# Side-chain swaps in a nanobody against a TUDOR domain-containing protein

The target was the hypervirulence associated protein TUDOR domain-containing protein, possibly a single domain of it. All structures and binding effects described here were computed, and none were measured.

Target sequence: MSEPLEVGDRVSWNTPQGRTRGEVVAEKTRDFTHDGQKFTASQEEPAYLVQSEKSGATAAHQRSALRKLPHGGA

Starting nanobody: QLQLVESGGGLVQAGGSLRLSCTASGSAESMGWFRQGPGKEREFVAVIFMFGGRTYYVDSVKGRFTISRDNAKNTLYLQMNSLKSEDTAVYYCAALDTGYNLRTYWGKGTRVTVSS

Folding the sequences together gives this model.
Amino acid sequence: MSEPLEVGDRVSWNTPQGRTRGEVVAEKTRDFTHDGQKFTASQEEPAYLVQSEKSGATAAHQRSALRKLPHGGA
Amino acid sequence: QLQLVESGGGLVQAGGSLRLSCTASGSAESMGWFRQGPGKEREFVAVIFMFGGRTYYVDSVKGRFTISRDNAKNTLYLQMNSLKSEDTAVYYCAALDTGYNLRTYWGKGTRVTVSS
């Protein structure tokens, strides 16, 4: 069972270029649009907007695609 | 609609310093700097997150650039020290609006030229 995420949590996820790390910048509990694409979200299955610390790129993922990382220093 | 206005670009000698500013018309969950050098794709430079205030930098600028924010003025800064010719680029301010129409907003850019 995965721990819920909050804005500001550090996370890792897979990209086509490999695994990356970043932060949760938003939680969405209703459908939303990101970069012109629609995404499904609900309170039962929220989506998270994440931003890579290496590239600045943003992506939308459900909780199952994200691994929460411990709070780290720089 | 979020508006971003950059300033502070210019011509500077290698080893020199510049401070870029970006004033936003409202709040954003994260703000950052990107740059596009001659003949290159736009690349990430630095980001500052609203919650926690954590900052991240591309490796090539770590230790030389510092991103910061003045929340009272809705202004993002990039302090650039020890500039190299490789830092020559148009620098763009970016902000993520986390409403239900998630968009990245971009400024018009400010040109930085580092002469050797």

Residues are numbered sequentially along each chain, not by an antibody scheme.

The starting design lay across the target's strands. Binder Arg54 and Tyr56 engaged target Glu23, with binder Phe49 packed alongside and binder Ser30 hydrogen-bonded to target Gln51. Binder residues 98 to 102 made backbone hydrogen bonds to target Lys28 and Thr33. Each mutant was compared with the parent, meaning the best design up to that point.

## 1. Arg54 to Gly

Swapping binder Arg54 to Gly was predicted to be deleterious. Arginine had formed a salt bridge with target Glu23 and a hydrogen bond to the backbone of target Gly8. Glycine has no side chain to do either, a likely cause, although the mutant could not be placed reliably on the target.

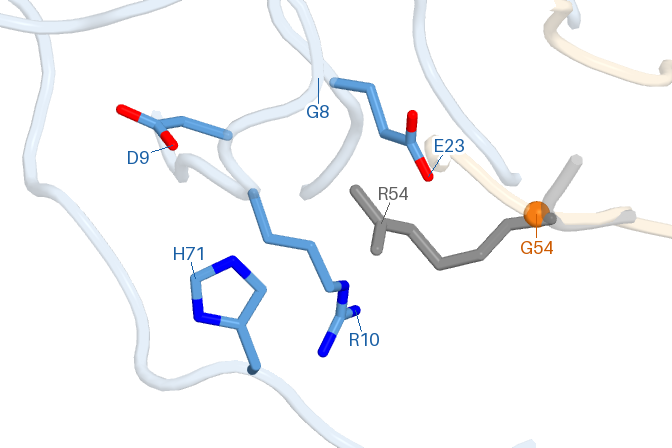
Arg54 to Gly, overlaid on the parent's pose near target Gly8, Arg10 and Glu23, with the old side chain gray, the new orange and target residues blue. Only one of the repeated predictions is pictured each time, with dashes for its possible hydrogen bonds; the text counts only contacts that most of the models share.

## 2. Tyr100 to Asp

Tyr100 to Asp was predicted to be neutral and was not kept. The ring's packing against target Lys28, Arg30 and Phe32 disappeared, while the backbone hydrogen bond with target Thr33 survived. The main chain seemed to matter more here than the ring.

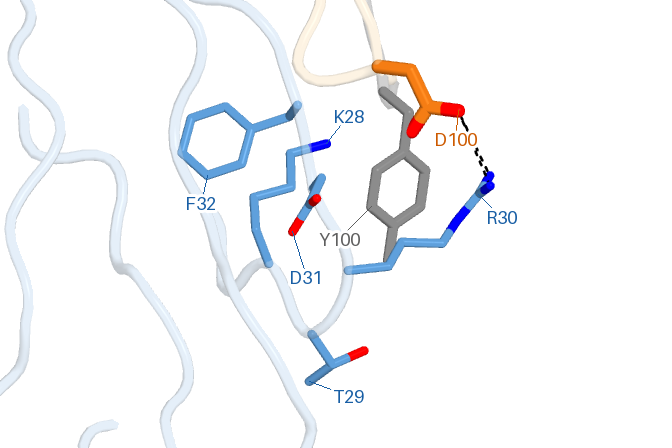
Tyr100 to Asp beside target Lys28, Arg30 and Phe32.

## 3. Leu102 to Val

The Leu102 to Val mutant far outperformed the parent in silico and replaced it. Valine gave up target Lys28 but still lay against target Phe32, His34 and Leu49, and its backbone now bonded to target Asp35 as well as Thr33. Binder Asn101 also gained a hydrogen bond to target Thr33. Beta-branched residues favor extended backbones, which may have improved the pairing of the chains.

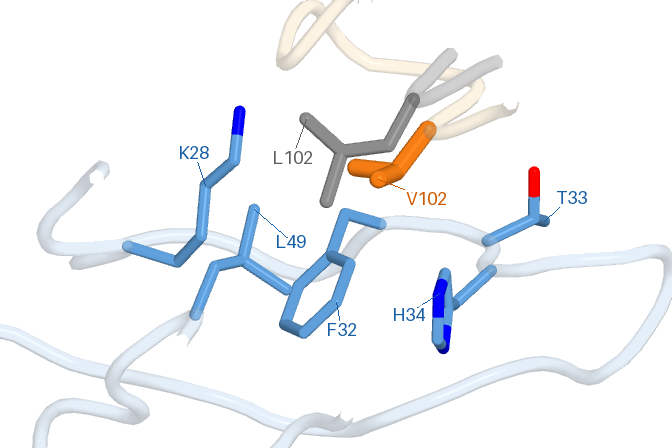
Leu102 to Val among target Lys28, Phe32, His34 and Leu49.

## 4. Thr104 to Ser

Thr104 to Ser was computed to be unfavorable, so threonine stayed. Neither residue held a steady contact with the target, and the contacts did not explain the result.

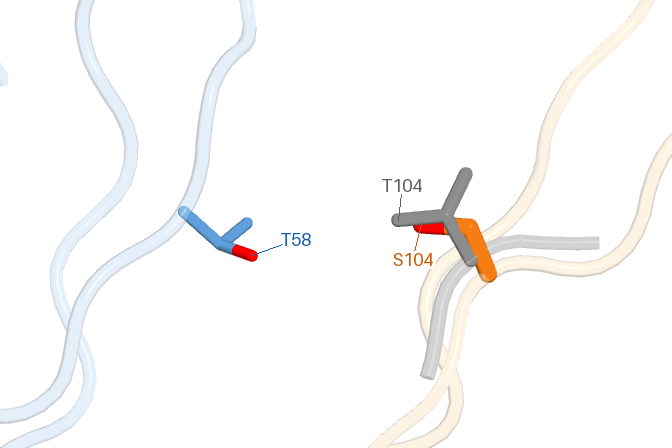
Thr104 to Ser, shown with target Thr58.

## 5. Thr98 to Gly

With Thr98 to Gly, predicted binding was essentially unchanged, and the parent stood. Threonine had rested on target Ala26 and Leu49 and bonded through its backbone to target Lys28. Glycine only grazed that lysine, suggesting these contacts were dispensable.

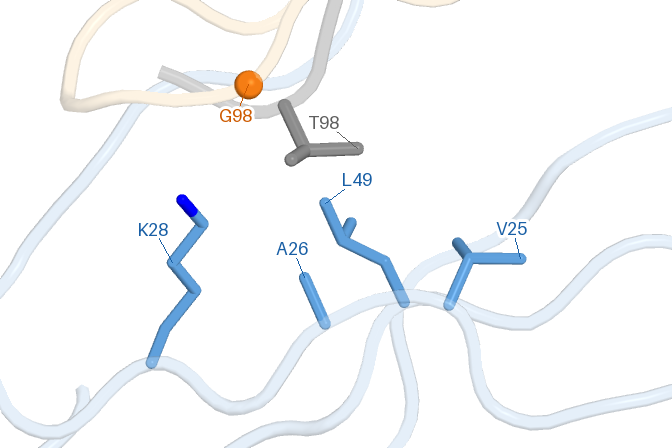
Thr98 to Gly near target Ala26, Lys28 and Leu49.

## 6. Val102 to Ile

Val102 to Ile matched the parent in silico, and valine was retained. Isoleucine traded packing on target Phe32 for target Lys28 but preserved the backbone bonds to target Thr33 and Asp35. This fitted the idea that beta branching, which leucine lacks, suited the position.

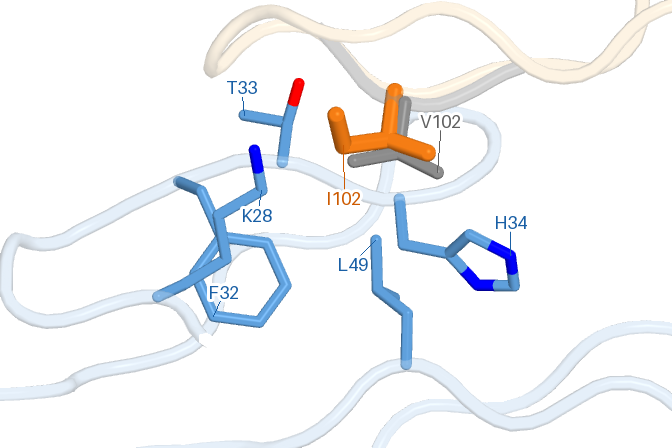
Val102 to Ile among target Lys28, Phe32, His34 and Leu49.

## 7. Leu96 to Ser

The Leu96 to Ser swap was predicted to be neutral and was set aside. Leucine had contacted target Val25 and Thr58, whereas serine scarcely reached the latter. Binder Ser30 switched its hydrogen bond from target Gln51 to Thr58, and binder Tyr56 lost its bond to target Glu23. A new salt bridge between binder Glu29 and target Lys28 may have offset the losses.

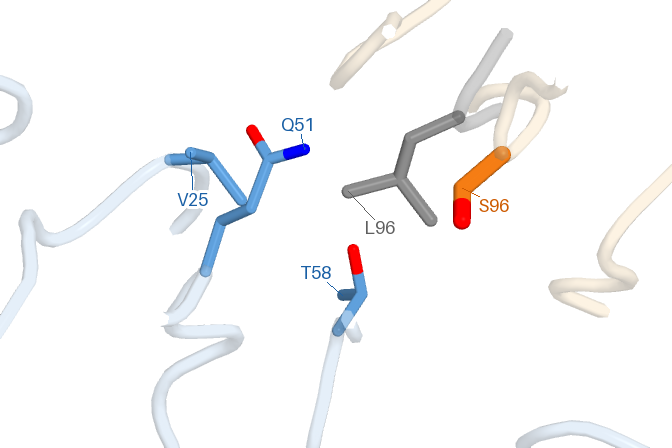
Leu96 to Ser near target Val25, Gln51 and Thr58.

## 8. Phe49 to Ile

The Phe49 to Ile mutant was expected to be a much stronger binder and became the parent, with Val102 carried along. Isoleucine kept the ring's packing on target Glu23 and Val25 but not Gln51, and binder Val102 lost its bond to target Asp35. These losses did not explain the gain, though a compact aliphatic group may have fitted the strand surface better than a ring.

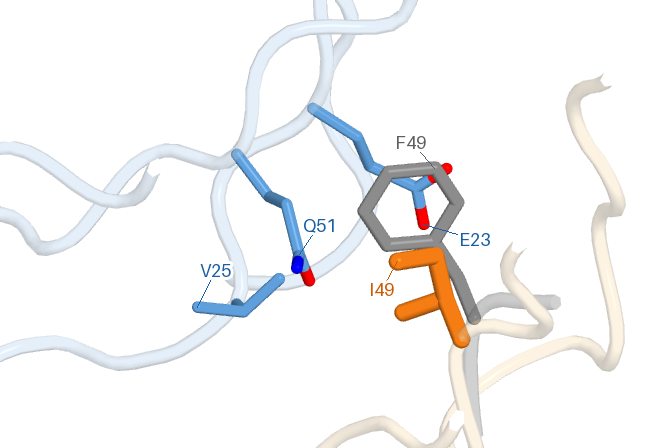
Phe49 to Ile against target Glu23, Val25 and Gln51.

## 9. Asn101 to Ser

Changing Asn101 to Ser was computed to be neutral, leaving asparagine in place. Both small polar residues hydrogen-bonded to target Thr33, so either appeared adequate.

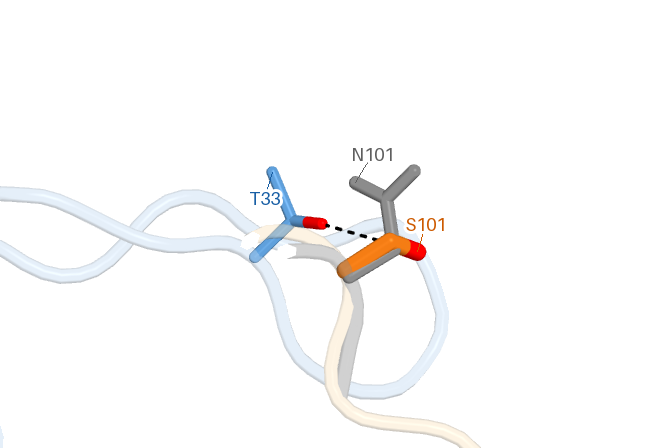
Asn101 to Ser beside target Thr33.

## 10. Tyr100 to Ser

Tyr100 to Ser performed about like the parent in silico and was not adopted. In this parent, tyrosine's only steady contact was the backbone bond with target Thr33, which serine also made. As with aspartate, the side chain seemed to matter little.

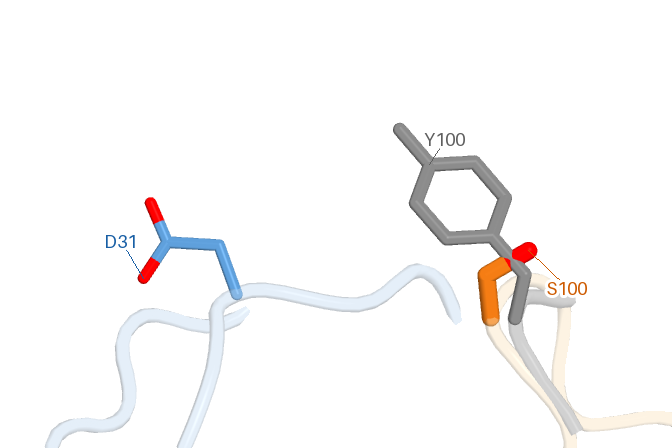
Tyr100 to Ser near target Asp31.

## 11. Arg54 to Lys

Arg54 to Lys was predicted to be strongly deleterious. Lysine still bonded to the backbone of target Gly8 and touched target Glu23, but the salt bridge and the packing on target Arg10 were gone. Positive charge alone appeared insufficient, perhaps because arginine's broad guanidinium group can bond to several partners at once.

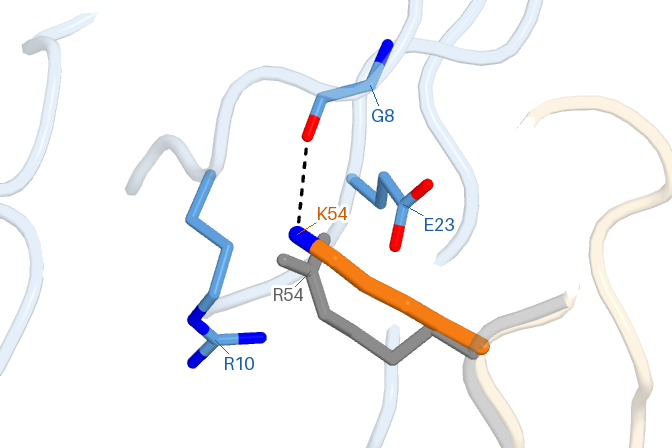
Arg54 to Lys near target Gly8, Arg10 and Glu23.

## 12. Val47 to Ile

For Val47 to Ile the prediction was neutral, and the parent was unchanged. The added carbon turned a glancing contact with target Gln51 into packing, apparently too little to matter.

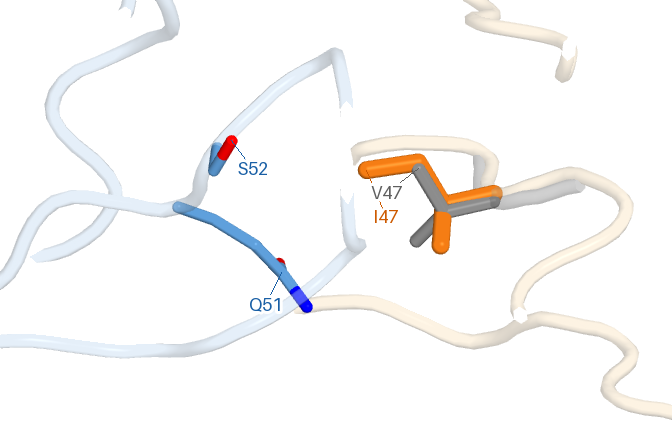
Val47 to Ile beside target Gln51 and Ser52.

## 13. Ser30 to Arg

The Ser30 to Arg mutant underperformed badly in silico. Arginine formed a salt bridge with target Glu23 and leaned on target Val25, but serine's hydrogen bond to target Gln51 was lost. Binder Ile49 also lost contact with target Val25, suggesting that the long side chain crowded an occupied patch.

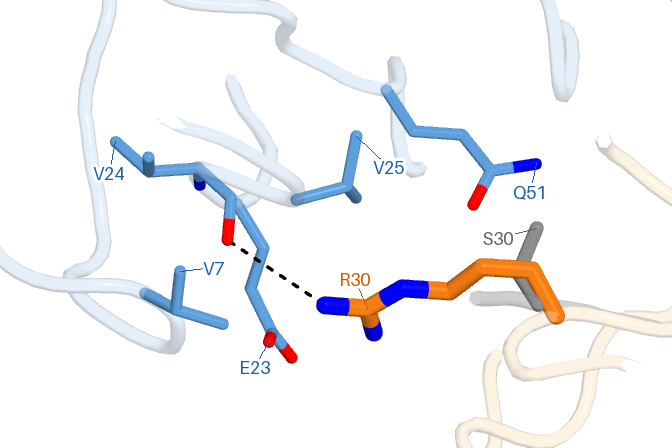
Ser30 to Arg near target Glu23, Val25 and Gln51.

## 14. Phe51 to Ala

Phe51 to Ala was computed to be favorable and joined Ile49 and Val102 in the parent. The ring had covered target Val7 and Gly8, while alanine only brushed Val7. Binder Val102 regained its backbone bond to target Asp35 and binder Glu29 met target Ala26, though binder Thr98 lost its contacts. Removing bulk may have let the nanobody settle better.

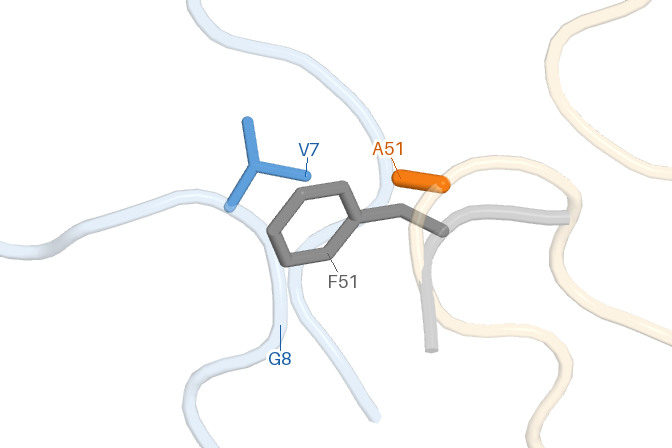
Phe51 to Ala beside target Val7 and Gly8.

## 15. Ser30 to Asn

Ser30 to Asn was expected to give a much weaker binder. Asparagine kept the hydrogen bond to target Gln51 and added packing on target Val25, but binder Ile49 lost target Gln51 and binder Glu29 lost target Ala26. Taken with the arginine mutant, this pointed to excess size as the likely problem.

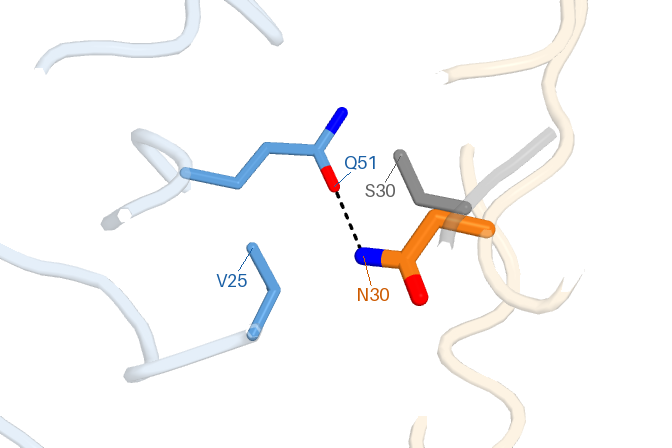
Ser30 to Asn near target Val25 and Gln51.

## 16. Arg54 to Lys

In the parent carrying Ala51, Arg54 to Lys was computed to be highly unfavorable. Lysine still lay against target Glu23 but made neither the salt bridge nor the hydrogen bond to target Gly8. The return of binder Thr98's contacts evidently did not compensate.

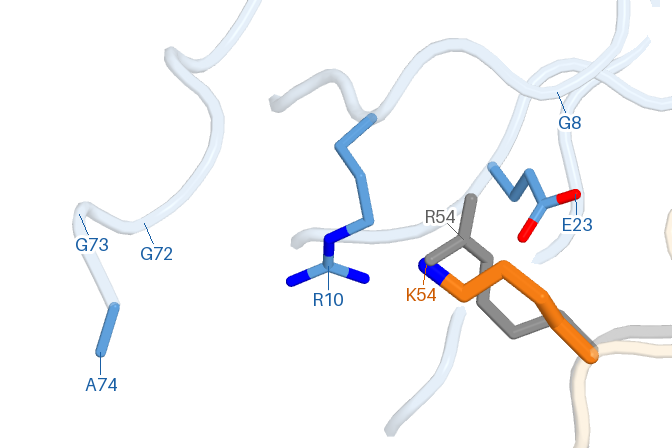
Arg54 to Lys, shown with target Gly8, Arg10 and Glu23.

## 17. Ile49 to Leu

Ile49 to Leu underperformed in silico and was dropped. In this parent, isoleucine reached target Glu23, Val25 and Gln51. Leucine missed Gln51, and binder Tyr56 stopped packing on target Glu23. Since isoleucine ranked above both leucine and phenylalanine, its shape probably mattered beyond hydrophobicity alone.

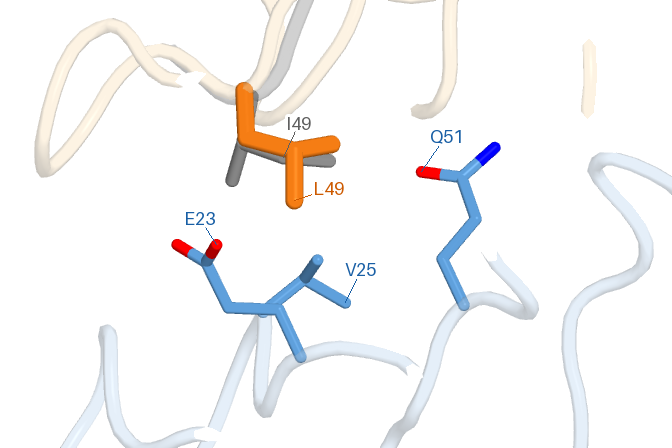
Ile49 to Leu against target Glu23, Val25 and Gln51.

## The best design and what the predictions favored

The best design combined Phe49 to Ile, Phe51 to Ala and Leu102 to Val. It far outperformed the starting design in silico, and its interface was predicted with confidence.

Final nanobody: QLQLVESGGGLVQAGGSLRLSCTASGSAESMGWFRQGPGKEREFVAVIIMAGGRTYYVDSVKGRFTISRDNAKNTLYLQMNSLKSEDTAVYYCAALDTGYNVRTYWGKGTRVTVSS

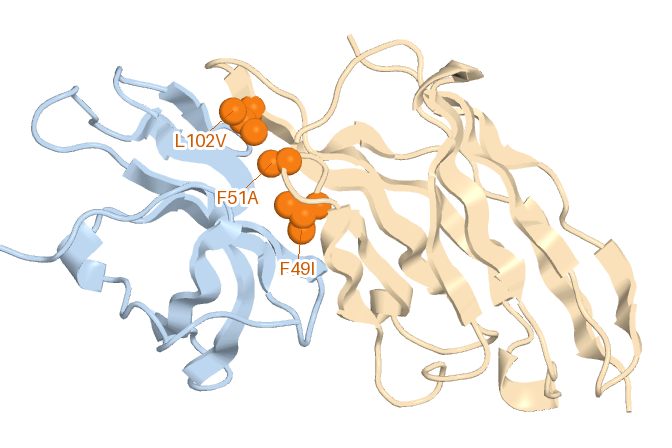
The whole final complex, with the target pale blue, the binder pale orange and side chains that differ from the start as orange spheres.

Around target Glu23, the predictions favored arginine at binder position 54, bridging that glutamate and the backbone of target Gly8. Nearby, they favored isoleucine at binder 49 over target Val25, a small serine at binder 30 facing target Gln51, and alanine rather than phenylalanine at binder 51. Binder Tyr56 and Phe44 also packed against the target but were never varied.

Along target Thr33 to Asp35, the predictions favored backbone pairing, with beta-branched valine or isoleucine at binder 102. Binder positions 47, 96, 98, 100 and 101 tolerated the swaps tried. The binder changes to avoid, for predicted binding, were lysine or glycine at 54, larger residues at 30, leucine at 49 or 102, phenylalanine at 49, and serine at 104.